# Design review: a nanobody against a PemK/MazF family toxin

The starting design is a 112-residue nanobody that sits against a helix and a neighbouring loop of a type II toxin-antitoxin system PemK/MazF family toxin from Caulobacteraceae. Every structure and binding effect described here is predicted by computation, not measured.

Target sequence: MTPARGEIWVVAEKGPYTNKPRPALLIQAEGLDDHASLQFCLITSDPEARQDVFFRLPVEPTEANGLEAASTIQIDKVVTIRRDRVQTRCGVLEETLLGEVNAALIAFQGLG

Starting design: EVQLVESGGGLVQAGGSLRLSCVASGITSNLEFMAWYRQPPGNERDWVATIVLEYTLAADSVKGRFTVSRDNAKNTLYLQMNSLEPEDTATYYCWDRFRRIWGQGTLVTVSS

Predicted structure:
């Protein structure tokens, strides 16, 4: 199954203390490359990640998005993950919120 | 208390233009993350366009026809709608992402 933009996947992230799987929002454009890797915005349920800034977007769990808890999409935390580190699809982000994510990405990365 | 008040809706013929306004009243200091949504009769509320800082993004269905803009001196968000089609008929709502408040909406009816 080929991951698609706007889907939420469980990905393995390497770090100095953990290689713990976590949900991430796929933001890479579709059909551009068959690269070995994909780009995601990390999603976290950590309350400290929630801030009233344009690059931290709260998201509530729904059946469609498959999140288990109130979470934050971190526009400022874009990661590149190898395809073999992309594990299970949790769901799909709602189109209305994806529009806001796209606008926040444009703003955060200065693409206008 | 902060309120959003939309205006500028009405009846317009297909191919016409209309400019919606959303005035933020009360104590407000930040309209950095604002959006327009619309709810067609009998349907769910759909995303139309978003402005984050000075960056804008519009839904594919209105791209090239609708433009969102902001006048911070007047605490006003605008939606310029050109080349209107009957499918654009909806109640249009202003959304303040940071304060999580909606306006009461303004009805746009596009006749054939």
């Amino acid at each position: 199954m080929t991951p698609a933009r706007g889907e939420i996947w469980v990905v393995a992230e390497k770090g100095p203390y953990t290689n713990k799987p976590r949900p991430a929002l796929l933001i890479q454009a579709e059909g551009l490359d068959d690269h070995a890797s994909l780009q995601f915005c990390l999603i976290t349920s950590d309350p400290e990640a929630r801030q009233d800034v344009f690059f931290r977007l709260p998201v509530e769990p729904t059946e469609a998005n498959g999140l288990e808890a109130a979470s934050t999409i971190q526009i400022d935390k874009v990661v590149t993950i190898r395809r073999d580190r992309v594990q299970t699809r949790c769901g799909v982000l709602e189109e209305t919120l994806l529009g806001e994510v796209n606008a926040a990405l444009i703003a955060f990365q200065g693409l206008g | 208390e902060v309120q959003l008040v939309e205006s500028g809706g009405g009846l317009v013929q297909a191919g016409g233009s209309l400019r919606l306004s959303c005035v933020a009243s009360g104590i407000t200091s930040n309209l950095e993350f604002m959006a327009w949504y619309r709810q067609p009769p009998g349907n769910e509320r759909d995303w139309v366009a978003t402005i984050v800082l000075e960056y804008t993004l519009a839904a594919d269905s209105v791209k090239g026809r609708f433009t969102v803009s902001r006048d911070n001196a007047k605490n006003t968000l605008y939606l310029q709608m050109n080349s209107l089609e009957p499918e654009d008929t909806a109640t249009y709502y202003c959304w303040d992402r940071f304060r999580r408040i909606w306006g009461q909406g303004t009805l746009v009816t596009v006749s054939s």

Numbering runs sequentially along each chain, without an antibody scheme.

The binder's CDR2 and framework residues Y37 and W47 lie along the target helix, which includes T96 to A107. Binder F33, V52, L53 and F98 gather around F54 in the target loop. In CDR3, R97 forms a salt bridge with target E100 and a hydrogen bond to the backbone of target P58.

Each step mutates the reference, meaning the best design so far. All mutations are in the binder.

## Step 1: V52Y + Y55F

In CDR2, V52 touches target F54, A103 and A107, while Y55 covers target I106, A107 and the tail from G110 to G112. My guess from the prediction is that V52Y + Y55F weakens binding. No reliable pose emerges. Tyrosine may be too large for valine's place, though the hydroxyl lost at 55 could also matter.

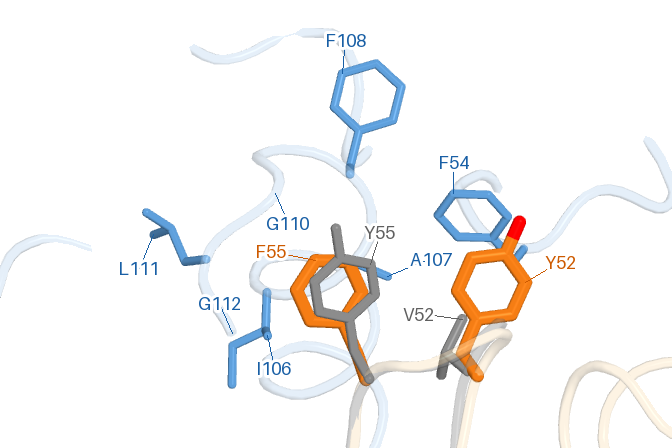
V52Y and Y55F overlaid on the reference pose near target F54, I106 and A107, with old side chains gray, new ones orange and target residues blue. Throughout, dashed lines are the polar contacts of just the one model drawn; the text goes by what most predictions agree on, which may be fewer bonds.

## Step 2: F33Y + Y55V

F33 in CDR1 rests against target F54, E100 and A104, and Y55 against the helix end and tail. Predicted binding with F33Y + Y55V worsens. The model cannot place the binder with confidence. The added hydroxyl may be hard to bury, or valine may cover too little surface.

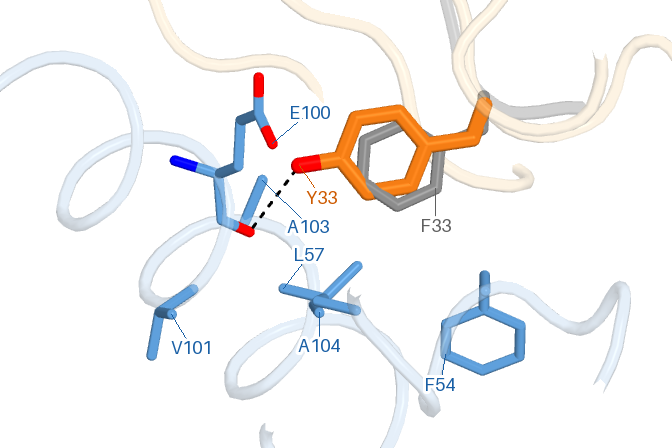
F33Y beside target F54, L57, E100 and A104.

## Step 3: T50F + F98L

T50 in CDR2 touches target A103, and F98 in CDR3 lies over target D52, V53 and F54. With T50F + F98L, the design likely ranks above the reference as a binder, and it becomes the new reference.

F50 reaches target G99, E100 and A103, while L98 keeps only V53. Binder R97 gains packing against target E100, and binder W95 loses its hydrogen bond there. Wider helix coverage or an easier fit at the loop could explain the gain.

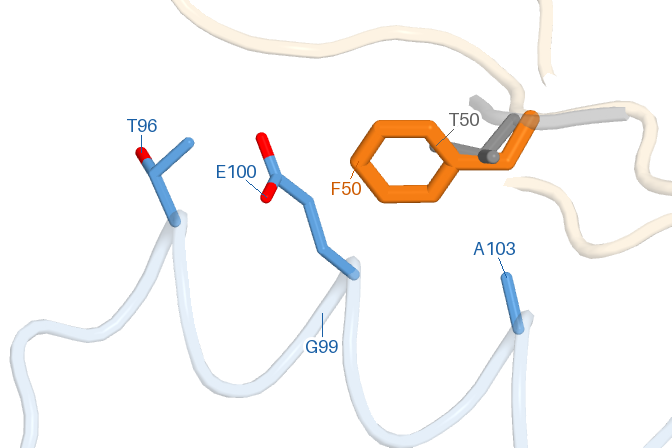
T50F beside target T96, G99, E100 and A103.

## Step 4: F50L + Y55R

F50 spans target G99, E100 and A103, and Y55 lies over target I106, A107 and the tail. Summed up, the prediction for F50L + Y55R is much worse. The pose becomes uncertain. Both rings are gone, and arginine probably suits the largely nonpolar helix end poorly.

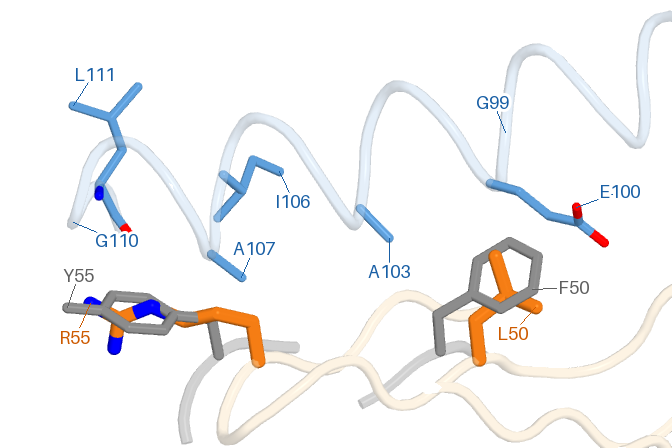
F50L and Y55R near target E100, A103, I106 and A107.

## Step 5: L57F + R100D

L57 in CDR2 touches target N102, A103 and I106. R100 in CDR3 sits near the like charge of target R50. My guess from the prediction is that L57F + R100D strengthens binding, and both mutations carry forward.

F57 lies against target A103 and I106, while D100 has no lasting contact. Binder E32 now meets target V53 and F54 and hydrogen-bonds to the F54 backbone. Binder Y37 leaves target T96, and F50 leaves target G99 and A103. Relief of charge repulsion is a plausible cause, but the new ring may contribute too.

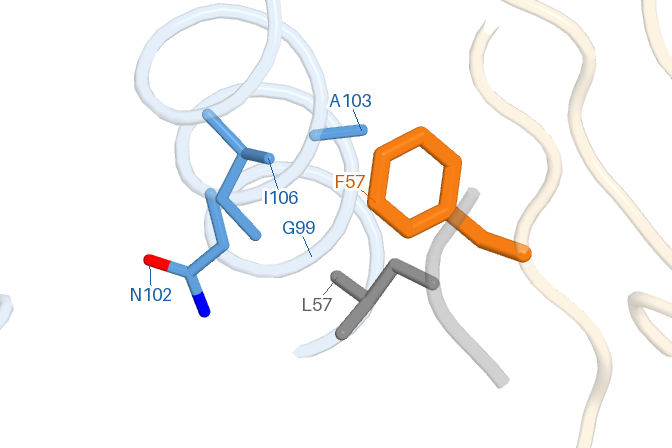
L57F beside target G99, N102, A103 and I106.

## Step 6: N30D + Y55H

N30 in CDR1 makes no persistent contact, while Y55 touches target A107 and G112. Predicted binding with N30D + Y55H worsens sharply. D30 also stays off the target, and H55 keeps A107 but loses G112. The smaller, more polar ring is the likelier cause, although an indirect effect of D30 remains possible.

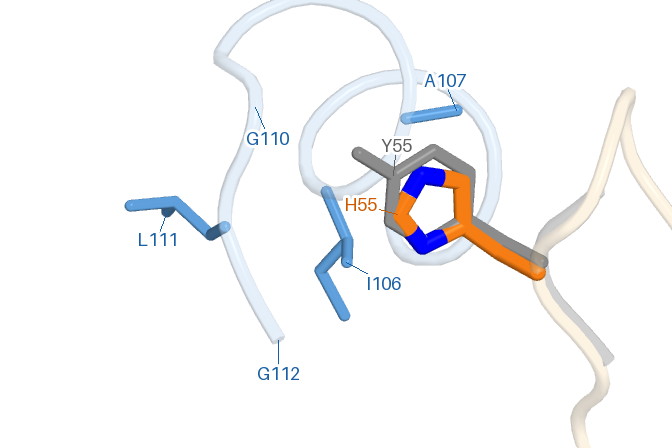
Y55H beside target I106, A107 and G112.

## Step 7: F33V + F50T

F33 touches target F54, L57 and E100, and F50 now touches only target E100. With F33V + F50T, the design likely ranks above the reference as a binder and takes its place.

V33 keeps target F54, and the restored T50 only grazes E100. Binder W47, V52 and Y55 gain contact with target T96, A103 and I106, respectively. Binder E32 loses target V53, V52 loses A107, and F57 loses I106. Removing two bulky rings may let the binder settle differently along the helix. The reversion also shows that the earlier gain need not depend on keeping F50.

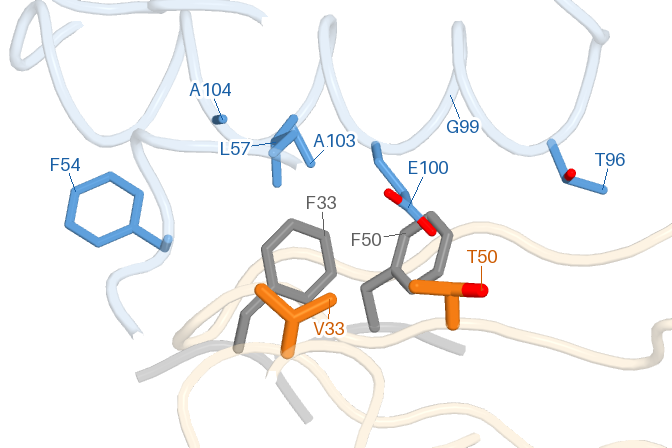
F33V and F50T near target F54, L57, E100 and A103.

## Step 8: E32Y + V52H

E32 in CDR1 leans on target F54 and hydrogen-bonds to its backbone, while V52 sits among target F54, A103 and A104. In brief, E32Y + V52H is predicted to be much worse. No dependable pose results. Tyrosine probably cannot reproduce the glutamate's bond, and histidine may crowd a small nonpolar space.

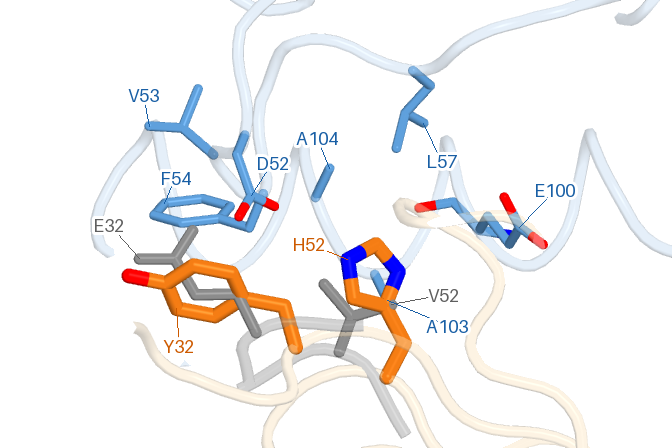
E32Y and V52H near target V53, F54, A103 and A104.

## Step 9: F57L + L98M

F57 now lies across target G99, E100 and A103, and L98 touches target D52 and V53. My guess from the prediction is that F57L + L98M greatly weakens binding. L57 keeps only G99, while M98 trades V53 for target P58. Leucine serves at 57 in the starting design but may cover too little helix in this arrangement, and methionine may fit the loop less well.

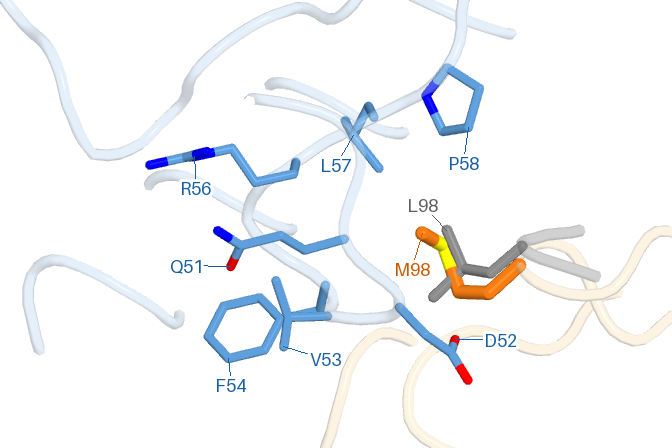
L98M beside target D52, V53 and P58.

## Step 10: F57L + R97Q

F57 covers the helix around target A103. R97 rests against target P58 and E100, bonding to the backbone of one and the carboxylate of the other. Predicted binding with F57L + R97Q worsens greatly. The binder's placement is unresolved. Shorter, neutral glutamine cannot form the salt bridge, which probably compounds the loss of the ring.

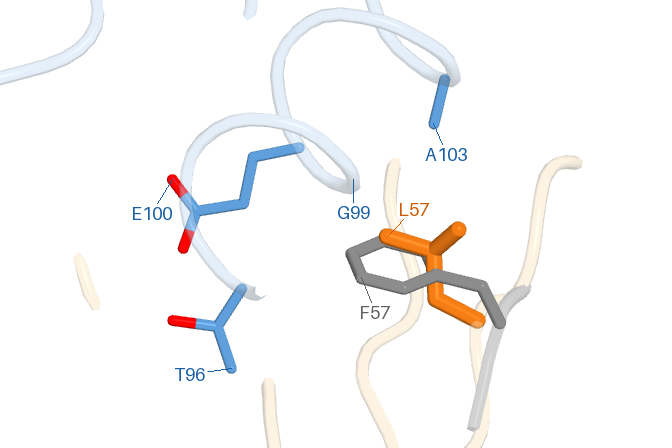
F57L overlaid on the reference pose near target G99, E100 and A103.

## Step 11: L53P + R99Q

L53 in CDR2 touches target F54, whereas R99 in CDR3 just brushes target D52. With L53P + R99Q, the design likely ranks far below the reference as a binder. It has no trustworthy pose. Proline may distort CDR2, and glutamine removes a charge that could attract D52.

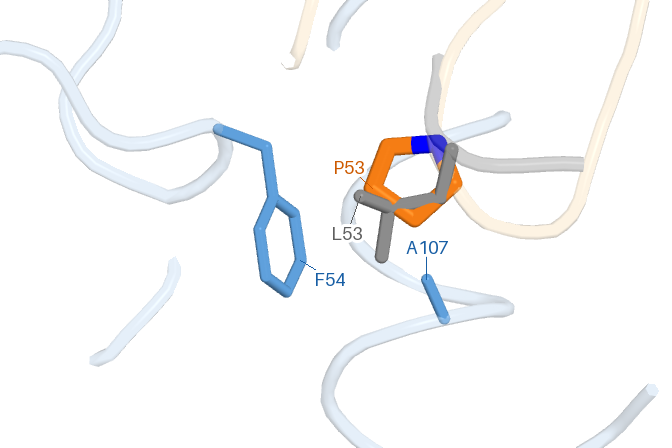
L53P overlaid on the reference pose near target F54 and A107.

## Step 12: E32L + R97F

E32 bonds to the backbone of target F54, and R97 to target P58 and E100. If I had to sum up the prediction for E32L + R97F, it would be far worse. The model settles on no clear pose. Neither new side chain can form those polar bonds, which probably help position the binder.

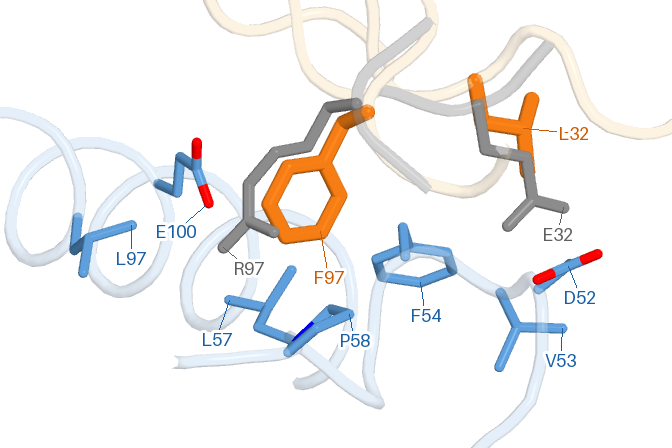
E32L and R97F overlaid on the reference pose near target F54, P58 and E100.

## Step 13: E32R + L53Y

E32 and L53 both touch target F54, with E32 also bonding to its backbone. My guess from the prediction is that E32R + L53Y weakens binding considerably.

R32 bonds to the backbone of target D52 instead, and Y53 touches target F54 and A107. Binder L31 gains contact with target V53 and F54, including a backbone-to-backbone hydrogen bond with F54. These added contacts do not explain the decline.

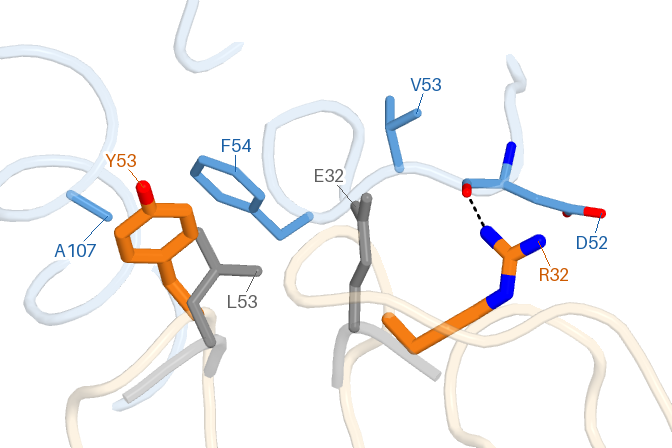
E32R and L53Y near target D52, V53, F54 and A107.

## Step 14: Y55P + R99L

Y55 covers target A103, I106, A107 and G112, while R99 grazes target D52. Predicted binding with Y55P + R99L worsens. P55 keeps the helix contacts but loses G112, L99 still grazes D52, and binder L53 gains target A107. Shorter reach toward the tail or the lost charge near D52 could be responsible.

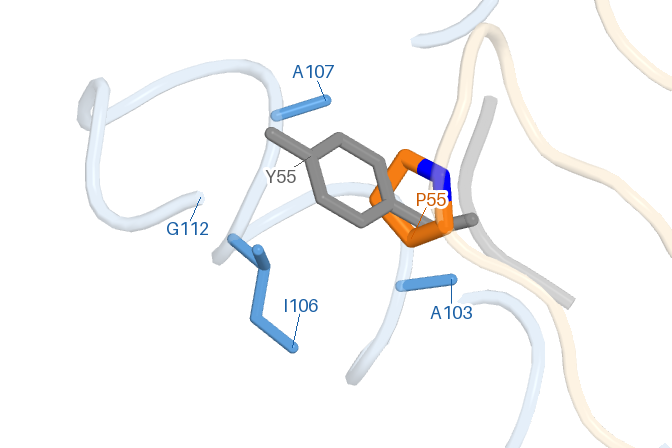
Y55P beside target A103, I106, A107 and G112.

## Step 15: V33T + R99Y

V33 rests on target F54, and R99 has only marginal contact with target D52. With V33T + R99Y, the design likely ranks far below the reference as a binder. No convincing pose appears. Threonine has nearly valine's shape but brings a hydroxyl to a nonpolar contact. That may be costly, as may replacing the charge at 99 with a ring.

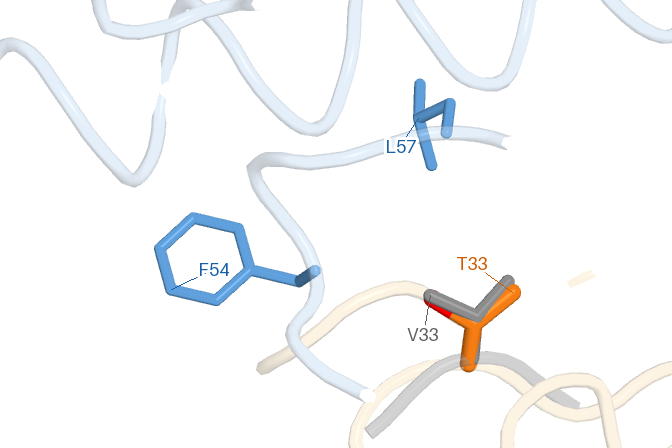
V33T overlaid on the reference pose near target F54 and L57.

## Step 16: V52R + Y55V

V52 sits among target F54, A103 and A104, and Y55 reaches from the helix to target G112. The short verdict on V52R + Y55V is a much worse prediction. The pose is again uncertain. Arginine likely forces bulk and charge into a tight nonpolar site, while valine gives up tyrosine's reach.

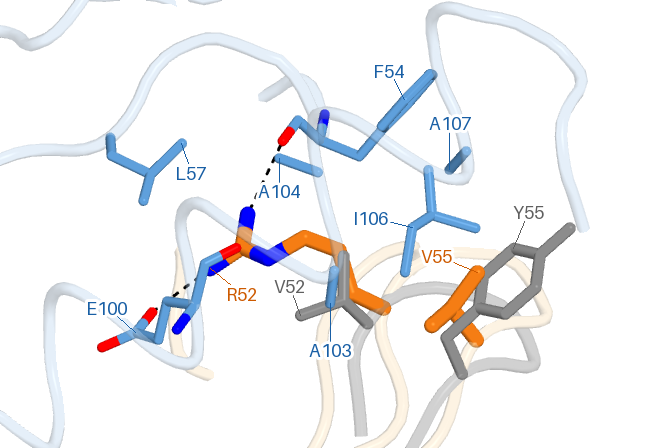
V52R and Y55V near target F54, A103, A104 and A107.

## Step 17: F57Y + L98M

F57 touches target G99, E100 and A103, and L98 touches target D52 and V53. My guess from the prediction is that F57Y + L98M greatly weakens binding. Y57 keeps only G99, while M98 retains both loop contacts and adds target P58. The hydroxyl may displace the ring from the helix. However, step 9 also contains L98M, so methionine could underlie both losses.

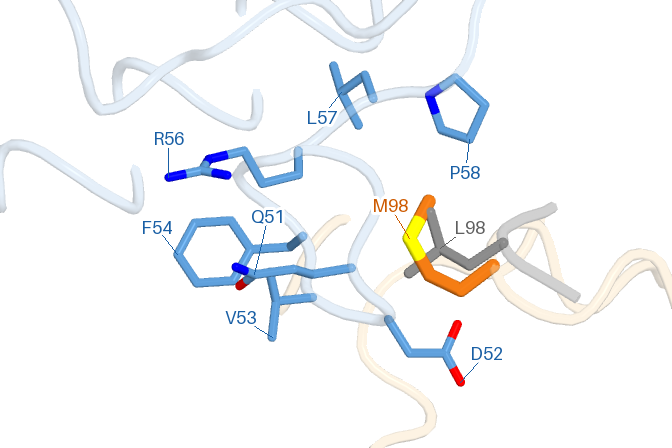
L98M beside target D52, V53, F54 and P58.

## Step 18: L53N + L98N

L53 contacts target F54, and L98 contacts target D52 and V53. Predicted binding with L53N + L98N worsens sharply. The binder finds no well-defined position. Polar amides are probably poor substitutes for leucines against the loop's hydrophobic side chains.

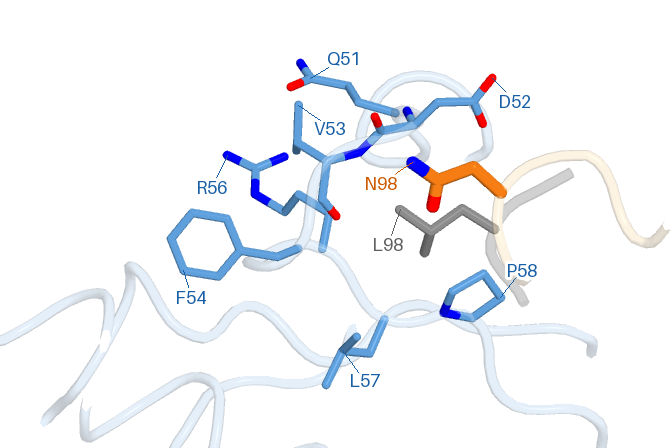
L98N overlaid on the reference pose near target D52, V53 and F54.

## Step 19: T50R + Y55R

T50 skims target E100, while Y55 covers the helix end and target G112. With T50R + Y55R, the design likely ranks far below the reference as a binder. No reliable pose supports a new salt bridge to E100. Two long, charged side chains may be hard to accommodate against this helix.

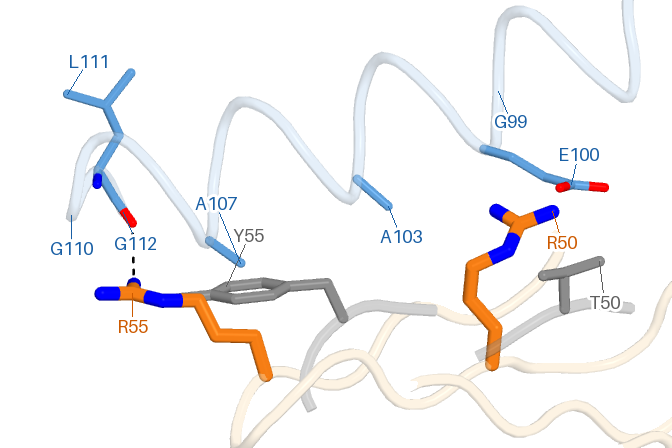
T50R and Y55R near target E100, A103, A107 and G112.

## The final design

The best design comes from step 7 and differs from the start by F33V + L57F + F98L + R100D. It is predicted to bind far better, with a confidently modelled interface. Because every step changes two residues, no mutation's individual contribution is established.

Final design: EVQLVESGGGLVQAGGSLRLSCVASGITSNLEVMAWYRQPPGNERDWVATIVLEYTFAADSVKGRFTVSRDNAKNTLYLQMNSLEPEDTATYYCWDRLRDIWGQGTLVTVSS

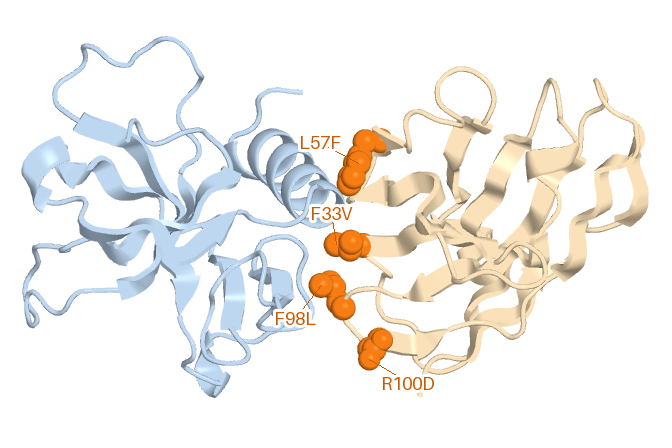
The whole final complex, with the target pale blue, the binder pale orange and side chains that differ from the start shown as orange spheres.

## What this target wants

The predictions favor compact hydrophobic side chains around the target loop. Binder V33, V52 and L53 surround target F54, with V52 also meeting A103 and A104, and binder L98 covers target D52 and V53.

Along the target helix they favor aromatic coverage: binder W47 on T96, F57 across G99, E100 and A103, and Y55 from A103, I106 and A107 out to G112. A small threonine suffices at binder position 50.

The favored polar anchors are binder E32, bonded to the target F54 backbone, and binder R97, bonded to target E100 and the P58 backbone. The predictions also support keeping binder R99, despite its slight contact, and D100, which removes a positive charge near target R50.

Within the limits of paired mutations, they argue against larger residues at binder 52, polar replacements at 33, 53 or 98, methionine at 98, proline in CDR2, and replacing Y55, F57 or either anchor. Extra contacts alone do not guarantee better predicted binding.